# A nanobody against a bacterial FecR domain protein

This site on a bacterial FecR protein domain-containing protein mixes nonpolar side chains with charged ones, spread over helices, strands and loops. A binder has to cover the nonpolar surface without stripping water from polar groups that it cannot pair. All effects on binding described here are predicted by computation, as are the structures, and none is measured.

Target sequence: MNDLRNIVSALVVSVFAWAPLMSHAQTEPVGFVKTVKGEAWITTAGQRVPAQLGTPVMQGSQLKTGPAGTLGVTFKDNTVMSFGPDTEMTVDEYLYAPAQGQLKLGTRLAKGSLNYVSGMLAKLKPEAVTVKTPGGIIGVRGTQFAATVQETP

Starting nanobody (VHH), 120 residues: QVQLVESGGGLVQAGGSLRLSCAASGFTFSIEAIGWYRQAPGKQRELVAAIDIDGNTLYADFVEGRFTISRGNAKNTVYLQMNSLSVEDTAVYYCATVEPLRGGGYKTYWGQGTQVTVSS

This is the structural model for those sequences.
């Protein structure tokens, strides 16, 4: 076995150690679209796509529904969010790493309507769930709650 | 009276097993999830495992497949089967549940705890 091939292989391996760190922040969905009616869109990292059954939702994704649109998303912890017409919402933070004791769900509802059904995250740590609105911060209310934000252009 | 009662703790040698039970009584609301937590002296309380009403489970990383949480809905009892115990598992084990309040806010209900001691 000639040693020159082994030395070259070792140098290539050390270069590869850097590439995985650059991609990991963008690769895991926090939820998926389960229902859609009318027009709805998911914007992630500046790329806007029409929402369809199975469209991934990421931390940082923006969700938007049209004037007759509705959208339902199920998160990894089985939280269900349903959005009525003319809704704009952002998933600011999602940490569902129960093995490390990390639970967080932070969203921003800029306009429109939300129906929230608690998943494991809210059932264990409701204080880790927030919905930011122009009128203030909403926490978990019961096992299911609704929020509506009106914004006049 | 609303309460959670843990049982099944005790002294066990390393490598041994224990089964903890958490019995819930007196609740007037649907218990959506029960979590098992542990606290060793001088340490912060930490999540061990949890199960919800739909049967979804979660485990802390340190469990490493050694513990199994299960639920008997008809009995309002949750079990924690603990296998391959080590001295690092020595702690008081608590079960807990959370009631999300209609007007906002929440209330946490804790059991009194059951001691688990693992000897080498």
């Amino acid at each position: 076995m000639n040693d020159l091939r082994n030395i070259v292989s070792a140098l290539v391996v050390s270069v590869f150690a850097w590439a995985p760190l650059m991609s990991h922040a963008q690769t895991e969905p926090v939820g998926f679209v389960k229902t859609v009616k009318g027009e709805a869109w998911i914007t992630t990292a500046g790329q806007r796509v029409p929402a369809q059954l199975g469209t991934p939702v990421m931390q940082g994704s923006q969700l938007k529904t049209g004037p007759a649109g509705t959208l339902g998303v199920t998160f990894k912890d089985n939280t269900v969010m349903s959005f009525g017409p003319d809704t704009e919402m952002t998933v600011d933070e999602y940490l569902y790493a129960p093995a490390q004791g990390q639970l967080k769900l932070g969203t921003r509802l800029a306009k429109g309507s939300l129906n929230y059904v608690s998943g494991m995250l809210a059932k264990l740590k409701p204080e880790a769930v927030t919905v930011k609105t122009p009128g203030g911060i909403i926490g978990v209310r019961g096992t299911q709650f609704a929020a509506t934000v009106q914004e006049t252009p | 009276q609303v309460q959670l009662v843990e049982s099944g703790g005790g002294l066990v040698q390393a490598g041994g097993s224990l089964r903890l039970s958490c019995a819930a009584s007196g609740f007037t609301f649907s218990i959506e999830a029960i979590g098992w937590y542990r606290q060793a002296p001088g340490k912060q309380r930490e999540l061990v495992a949890a199960i919800d009403i739909d049967g979804n489970t979660l485990y802390a990383d340190f469990v490493e497949g050694r513990f199994t949480i299960s639920r008997g809905n008809a009995k309002n009892t949750v079990y924690l089967q603990m296998n391959s115990l080590s001295v690092e598992d020595t702690a008081v084990y608590y079960c807990a549940t959370v009631e999300p309040l209609r007007g906002g806010g929440y209330k946490t209900y804790w059991g009194q705890g059951t001691q688990v001691t693992v000897s080498s």

Residues are numbered sequentially along each chain, with no antibody numbering scheme. Every mutation is in the binder, and each trial is compared with the parent sequence, the best design up to that point.

## CDR contacts along the target's helical surface

Trial 1 makes N56Q+T108R, which is superior by the score and becomes the parent sequence. In CDR2, N56 only grazes target N78 and M120, whereas the longer Q56 packs against M120. In CDR3, T108 has no steady contact, but R108 forms a salt bridge with target E127 and a hydrogen bond to the backbone of target L124. Both changes plausibly help, and their contributions cannot be separated.

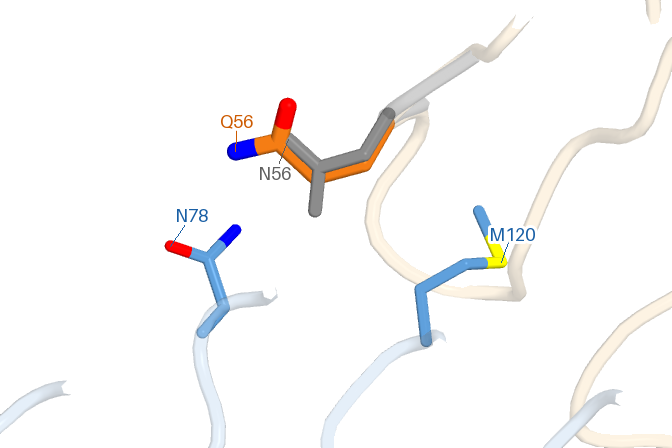
N56Q, with the old side chain in gray, the new one in orange, and target N78 and M120 in blue. These views use one predicted model apiece and draw its polar contacts as dashes; the text counts only contacts that most of the models share.

Trial 2, A33W in CDR1, is far inferior by the score. A33 rests against target K123, and with tryptophan there the complex cannot be modelled with confidence. The likely reason is that an indole ring does not fit a space suited to a methyl group.

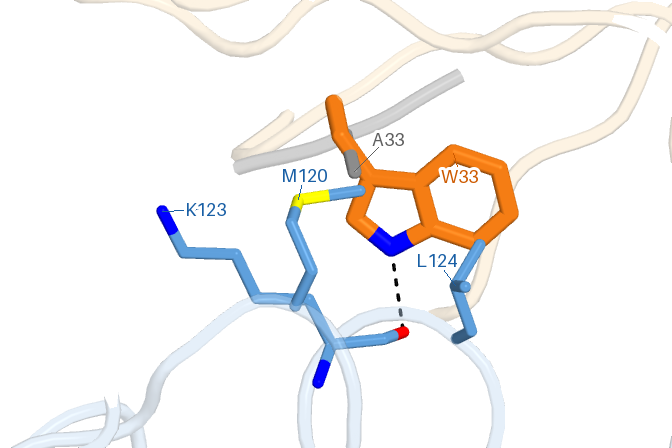
A33W beside target M120, K123 and L124.

In trial 3, Y106S in CDR3 gives an inferior score. Y106 lies against target P126 and E127, while serine keeps only the P126 contact. Losing touch with the glutamate may account for the drop.

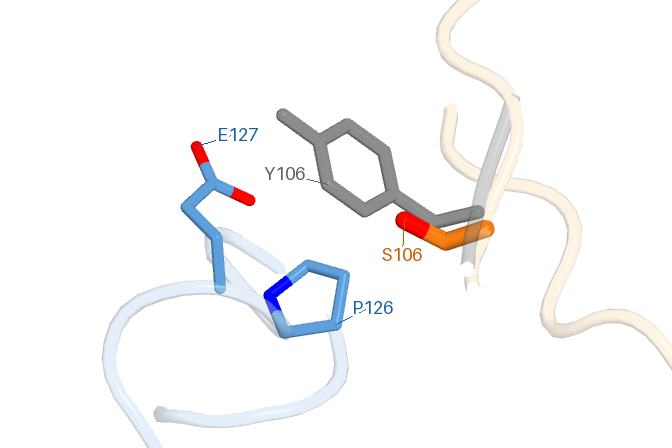
Y106S with target P126 and E127.

Trial 4 changes the neighboring residue with G105N, and the score is inferior to the parent's. G105 brushes target V140, whereas asparagine finds no steady partner, although binder F62 gains a contact with target A99. Glycine may allow a loop shape that a residue with a side chain adopts less easily.

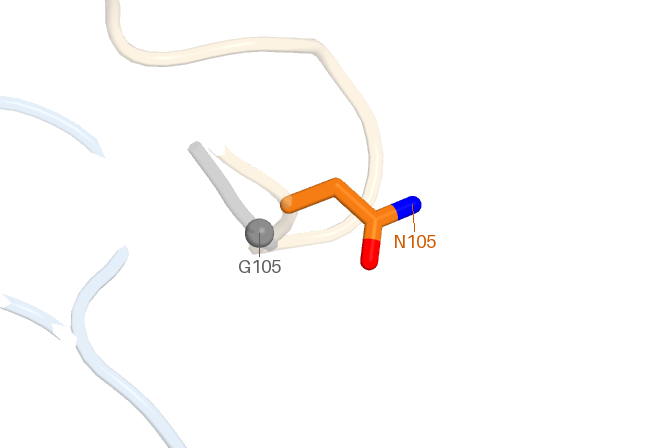
G105N, with no target residue near enough to be drawn.

Trial 5 introduces A50F in CDR2 and is far inferior by the score. A50 packs against target L124, and the phenylalanine variant has no reliable placement on the target. As at position 33, crowding against the helix is a reasonable inference.

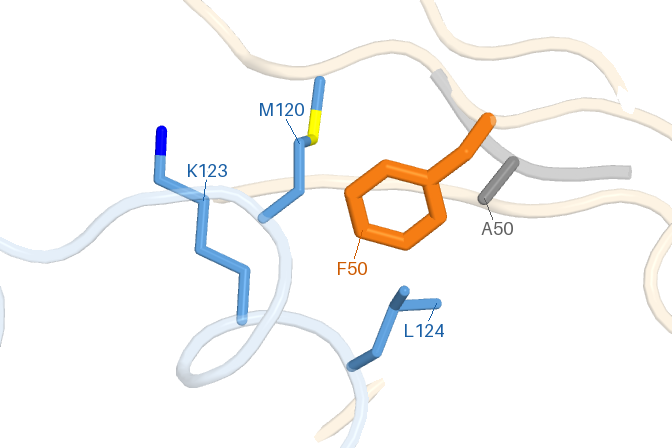
A50F beside target M120, K123 and L124.

Trial 6 combines E32Y+G105Y, with a far inferior score. In CDR1, E32 contacts target K123 and T143, but Y32 keeps only K123. Y105 gives up glycine's light touch on target V140. Elsewhere, binder A50, L58 and P100 lose their respective contacts with target L124, Y96 and G142, while binder L47 gains a backbone hydrogen bond to target A99. This suggests a shift across the interface, which cannot be assigned to either mutation alone.

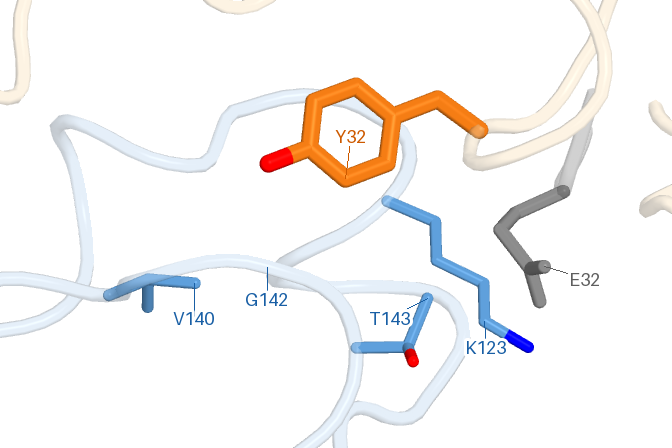
E32Y with target K123, V140, G142 and T143.

Trial 7, G105Y+Y106F, is inferior by the score. Y105 again makes no steady contact, and F106, lacking tyrosine's hydroxyl, retains target P126 but loses E127. That loss echoes Y106S, though replacing the glycine could also contribute.

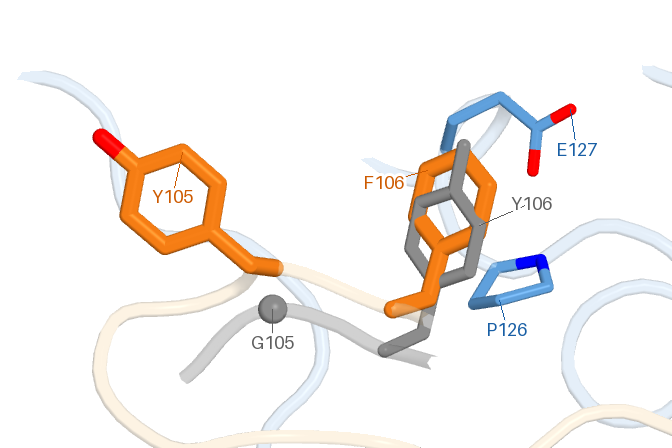
G105Y+Y106F with target P126 and E127.

## CDR2, the framework and the surrounding loops

Trial 8 places L58W in CDR2. It is superior by the score and is carried forward. L58 contacts target Y96 and P98, and tryptophan keeps both while extending to A99. Framework residue L47 also gains packing and a backbone-to-backbone hydrogen bond with target A99. Aromatic rings pack well against proline, so the broad indole may help seat this target loop against the framework.

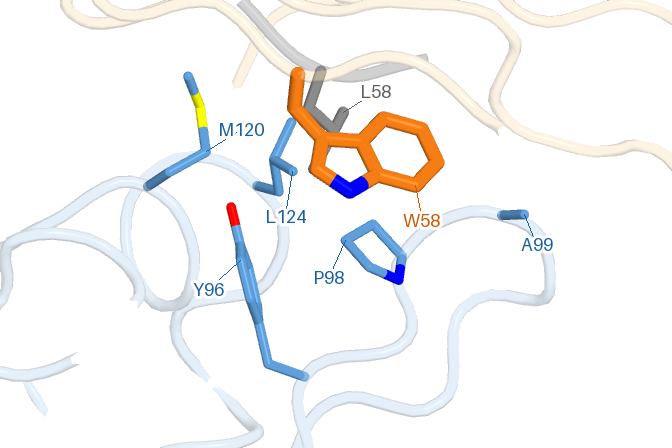
L58W with target Y96, P98, A99, M120 and L124.

Trial 9, S30N in CDR1, is about level with the parent sequence by the score and is not kept. Neither serine nor asparagine makes a steady target contact, consistent with a polar exchange outside the interface.

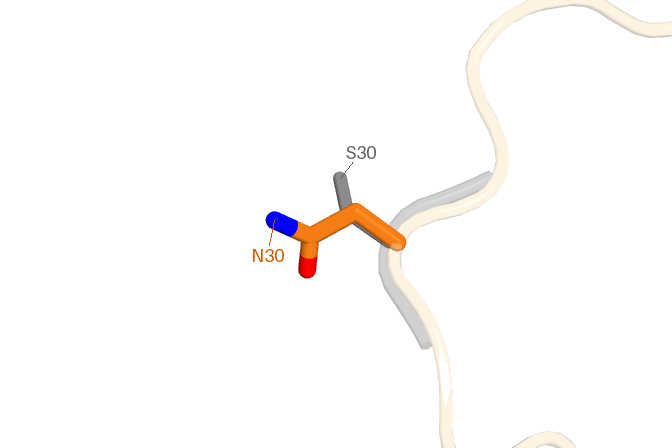
S30N, with no target residue close enough to appear.

In trial 10, D52Y in CDR2 is far inferior by the score. D52 packs against target M120 and K123 and forms a salt bridge with the lysine. The tyrosine variant yields no trustworthy model of the complex. It removes a complementary charge and adds bulk, and either could explain the result.

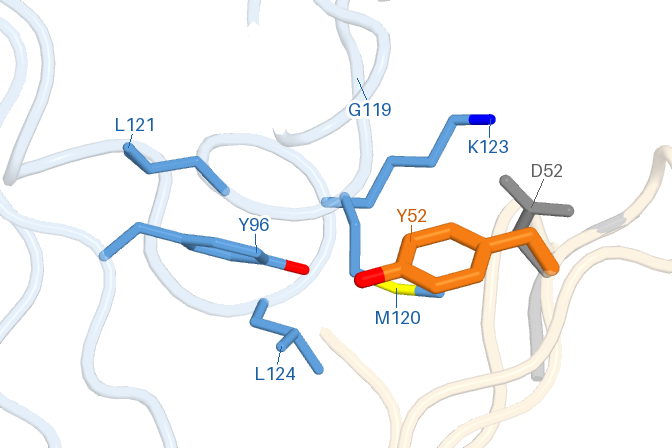
D52Y laid onto the parent's pose, with target Y96, M120, K123 and L124 among the residues shown.

Trial 11 makes R102P in CDR3, leaving the score essentially unchanged and the parent sequence in place. R102 has a backbone hydrogen bond to target R141, whereas proline has no steady contact. That bond appears to add little to predicted binding.

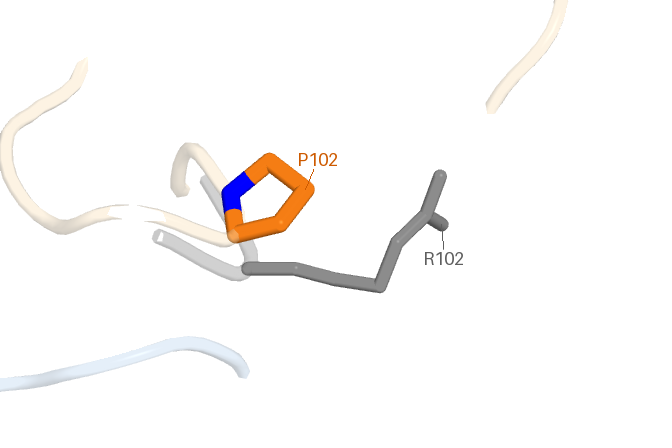
R102P, with no target residue within drawing range.

Trial 12, A33R, is far inferior by the score. In this parent, A33 lightly touches target M120 and K123, and arginine leaves the binding geometry uncertain. A positive charge near the lysine may be unfavorable, but size is the simpler explanation because it also covers A33W.

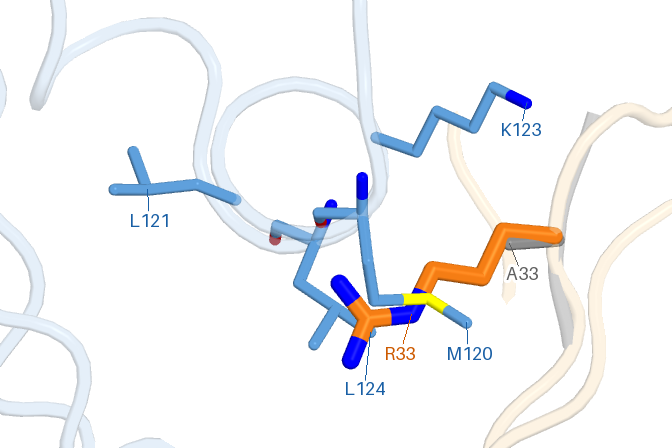
A33R laid onto the parent's pose, with target M120, L121, K123 and L124.

Trial 13 tests A50Y, and its score is far inferior. A50 now lies against target M120, while the tyrosine variant cannot be placed confidently. Phenylalanine and tyrosine fare alike here, which suggests too little room for a ring, with or without a hydroxyl.

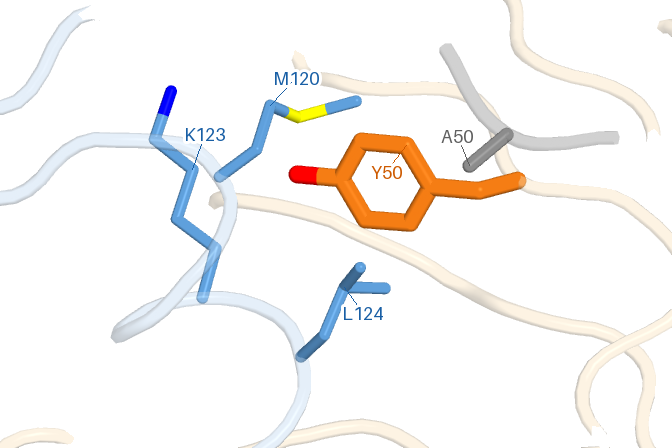
A50Y beside target M120, K123 and L124.

## The surfaces around target P126 and P98

Trial 14 makes Y106T, which is superior by the score and joins the parent sequence. Threonine preserves tyrosine's packing against target P126 and E127 and adds a hydrogen bond to E127. Serine also has a hydroxyl but loses the glutamate, so threonine's extra methyl group may supply packing and orient the donor. Across the variants at this position, engaging E127 seems to matter more than having a ring.

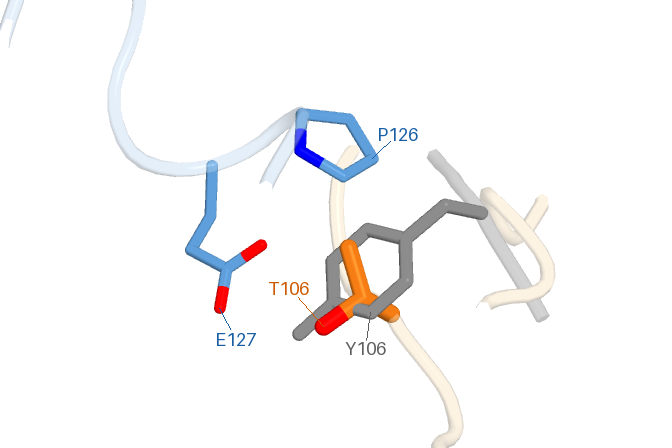
Y106T with target P126 and E127.

Trial 15 pairs W58L+V98T and is far inferior by the score. Leucine keeps target P98 and picks up M120, but loses Y96 and A99. Binder L47 loses both its packing and its hydrogen bond with target A99, while binder A50 gains a contact with target L124. In CDR3, T98 contacts target P126 just as valine does. The contact changes center on position 58, but this pair alone cannot apportion the cost.

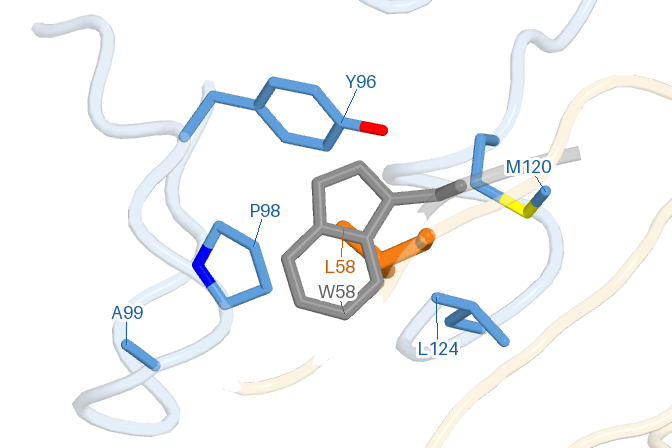
W58L from the double mutation, with target Y96, P98, A99, M120 and L124.

Trial 16 makes W58L alone, and the score is again far inferior. Leucine contacts target Y96, P98 and M120 but not A99, and binder L47 again loses both interactions with that alanine. New contacts from binder A50 to target L124 and from binder A60 to target A99 do not compensate. Removing tryptophan is therefore enough for a large decline, while the effect of V98T remains unresolved.

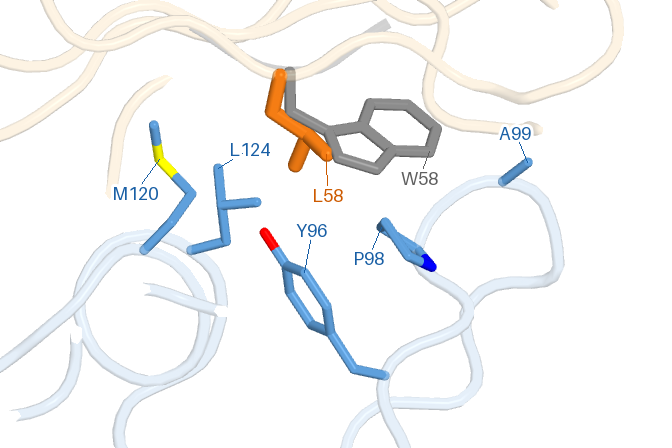
W58L with target Y96, P98, A99, M120 and L124.

Trial 17 applies R102P to the current parent sequence, with a comparable score, and the mutation is not retained. Here neither arginine nor proline holds a steady target contact. The loop appears to tolerate proline's restricted backbone at this position.

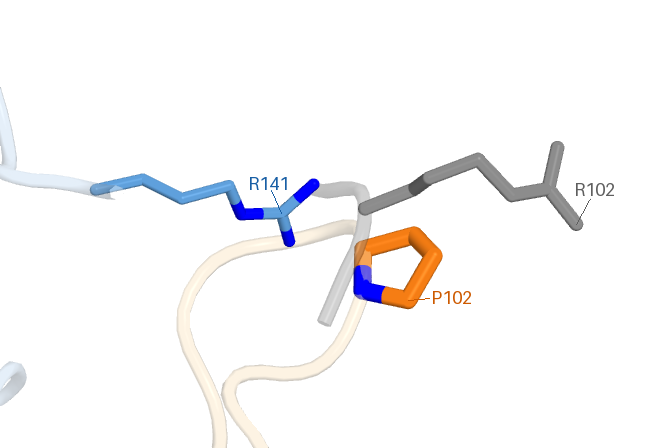
R102P with target R141.

## The assembled interface

The best design is the one from trial 14, carrying N56Q+L58W+Y106T+T108R. It is far superior to the starting nanobody by the score, and its interface is predicted with confidence.

Final sequence: QVQLVESGGGLVQAGGSLRLSCAASGFTFSIEAIGWYRQAPGKQRELVAAIDIDGQTWYADFVEGRFTISRGNAKNTVYLQMNSLSVEDTAVYYCATVEPLRGGGTKRYWGQGTQVTVSS

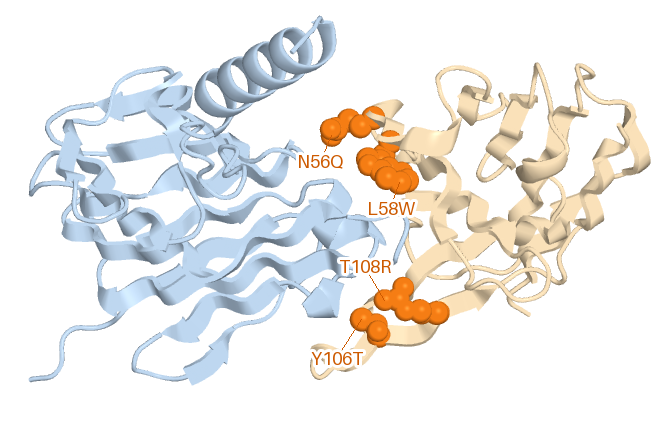
The final complex, with the target in pale blue, the binder in pale orange, and side chains that differ from the start as orange spheres.

Against target M120, K123 and L124, the predictions favor small side chains at binder positions 33 and 50, with acidic residues close by. D52 and D54 both form salt bridges with target K123 in the final model, and E32 packs against the same lysine.

At target Y96, P98 and A99, they favor a broad aromatic side chain at position 58, where tryptophan is accompanied by a backbone hydrogen bond from framework L47. Around target P126 and E127, they favor packing combined with polar partners: binder V98, P100 and T106 cover the proline, while T106 hydrogen-bonds to the glutamate and R108 pairs with its charge. Binder Q56 hydrogen-bonds to target N78 in the final model, although the evidence supports Q56 and R108 only as a pair.

The predictions argue against bulky residues at binder positions 33 and 50, tyrosine in place of D52, a return to leucine at 58, and side chains at 106 that lose target E127. They also favor keeping G105, though only asparagine is tested there alone. Positions 30 and 102 appear to tolerate the mutations tried, with little effect on predicted binding.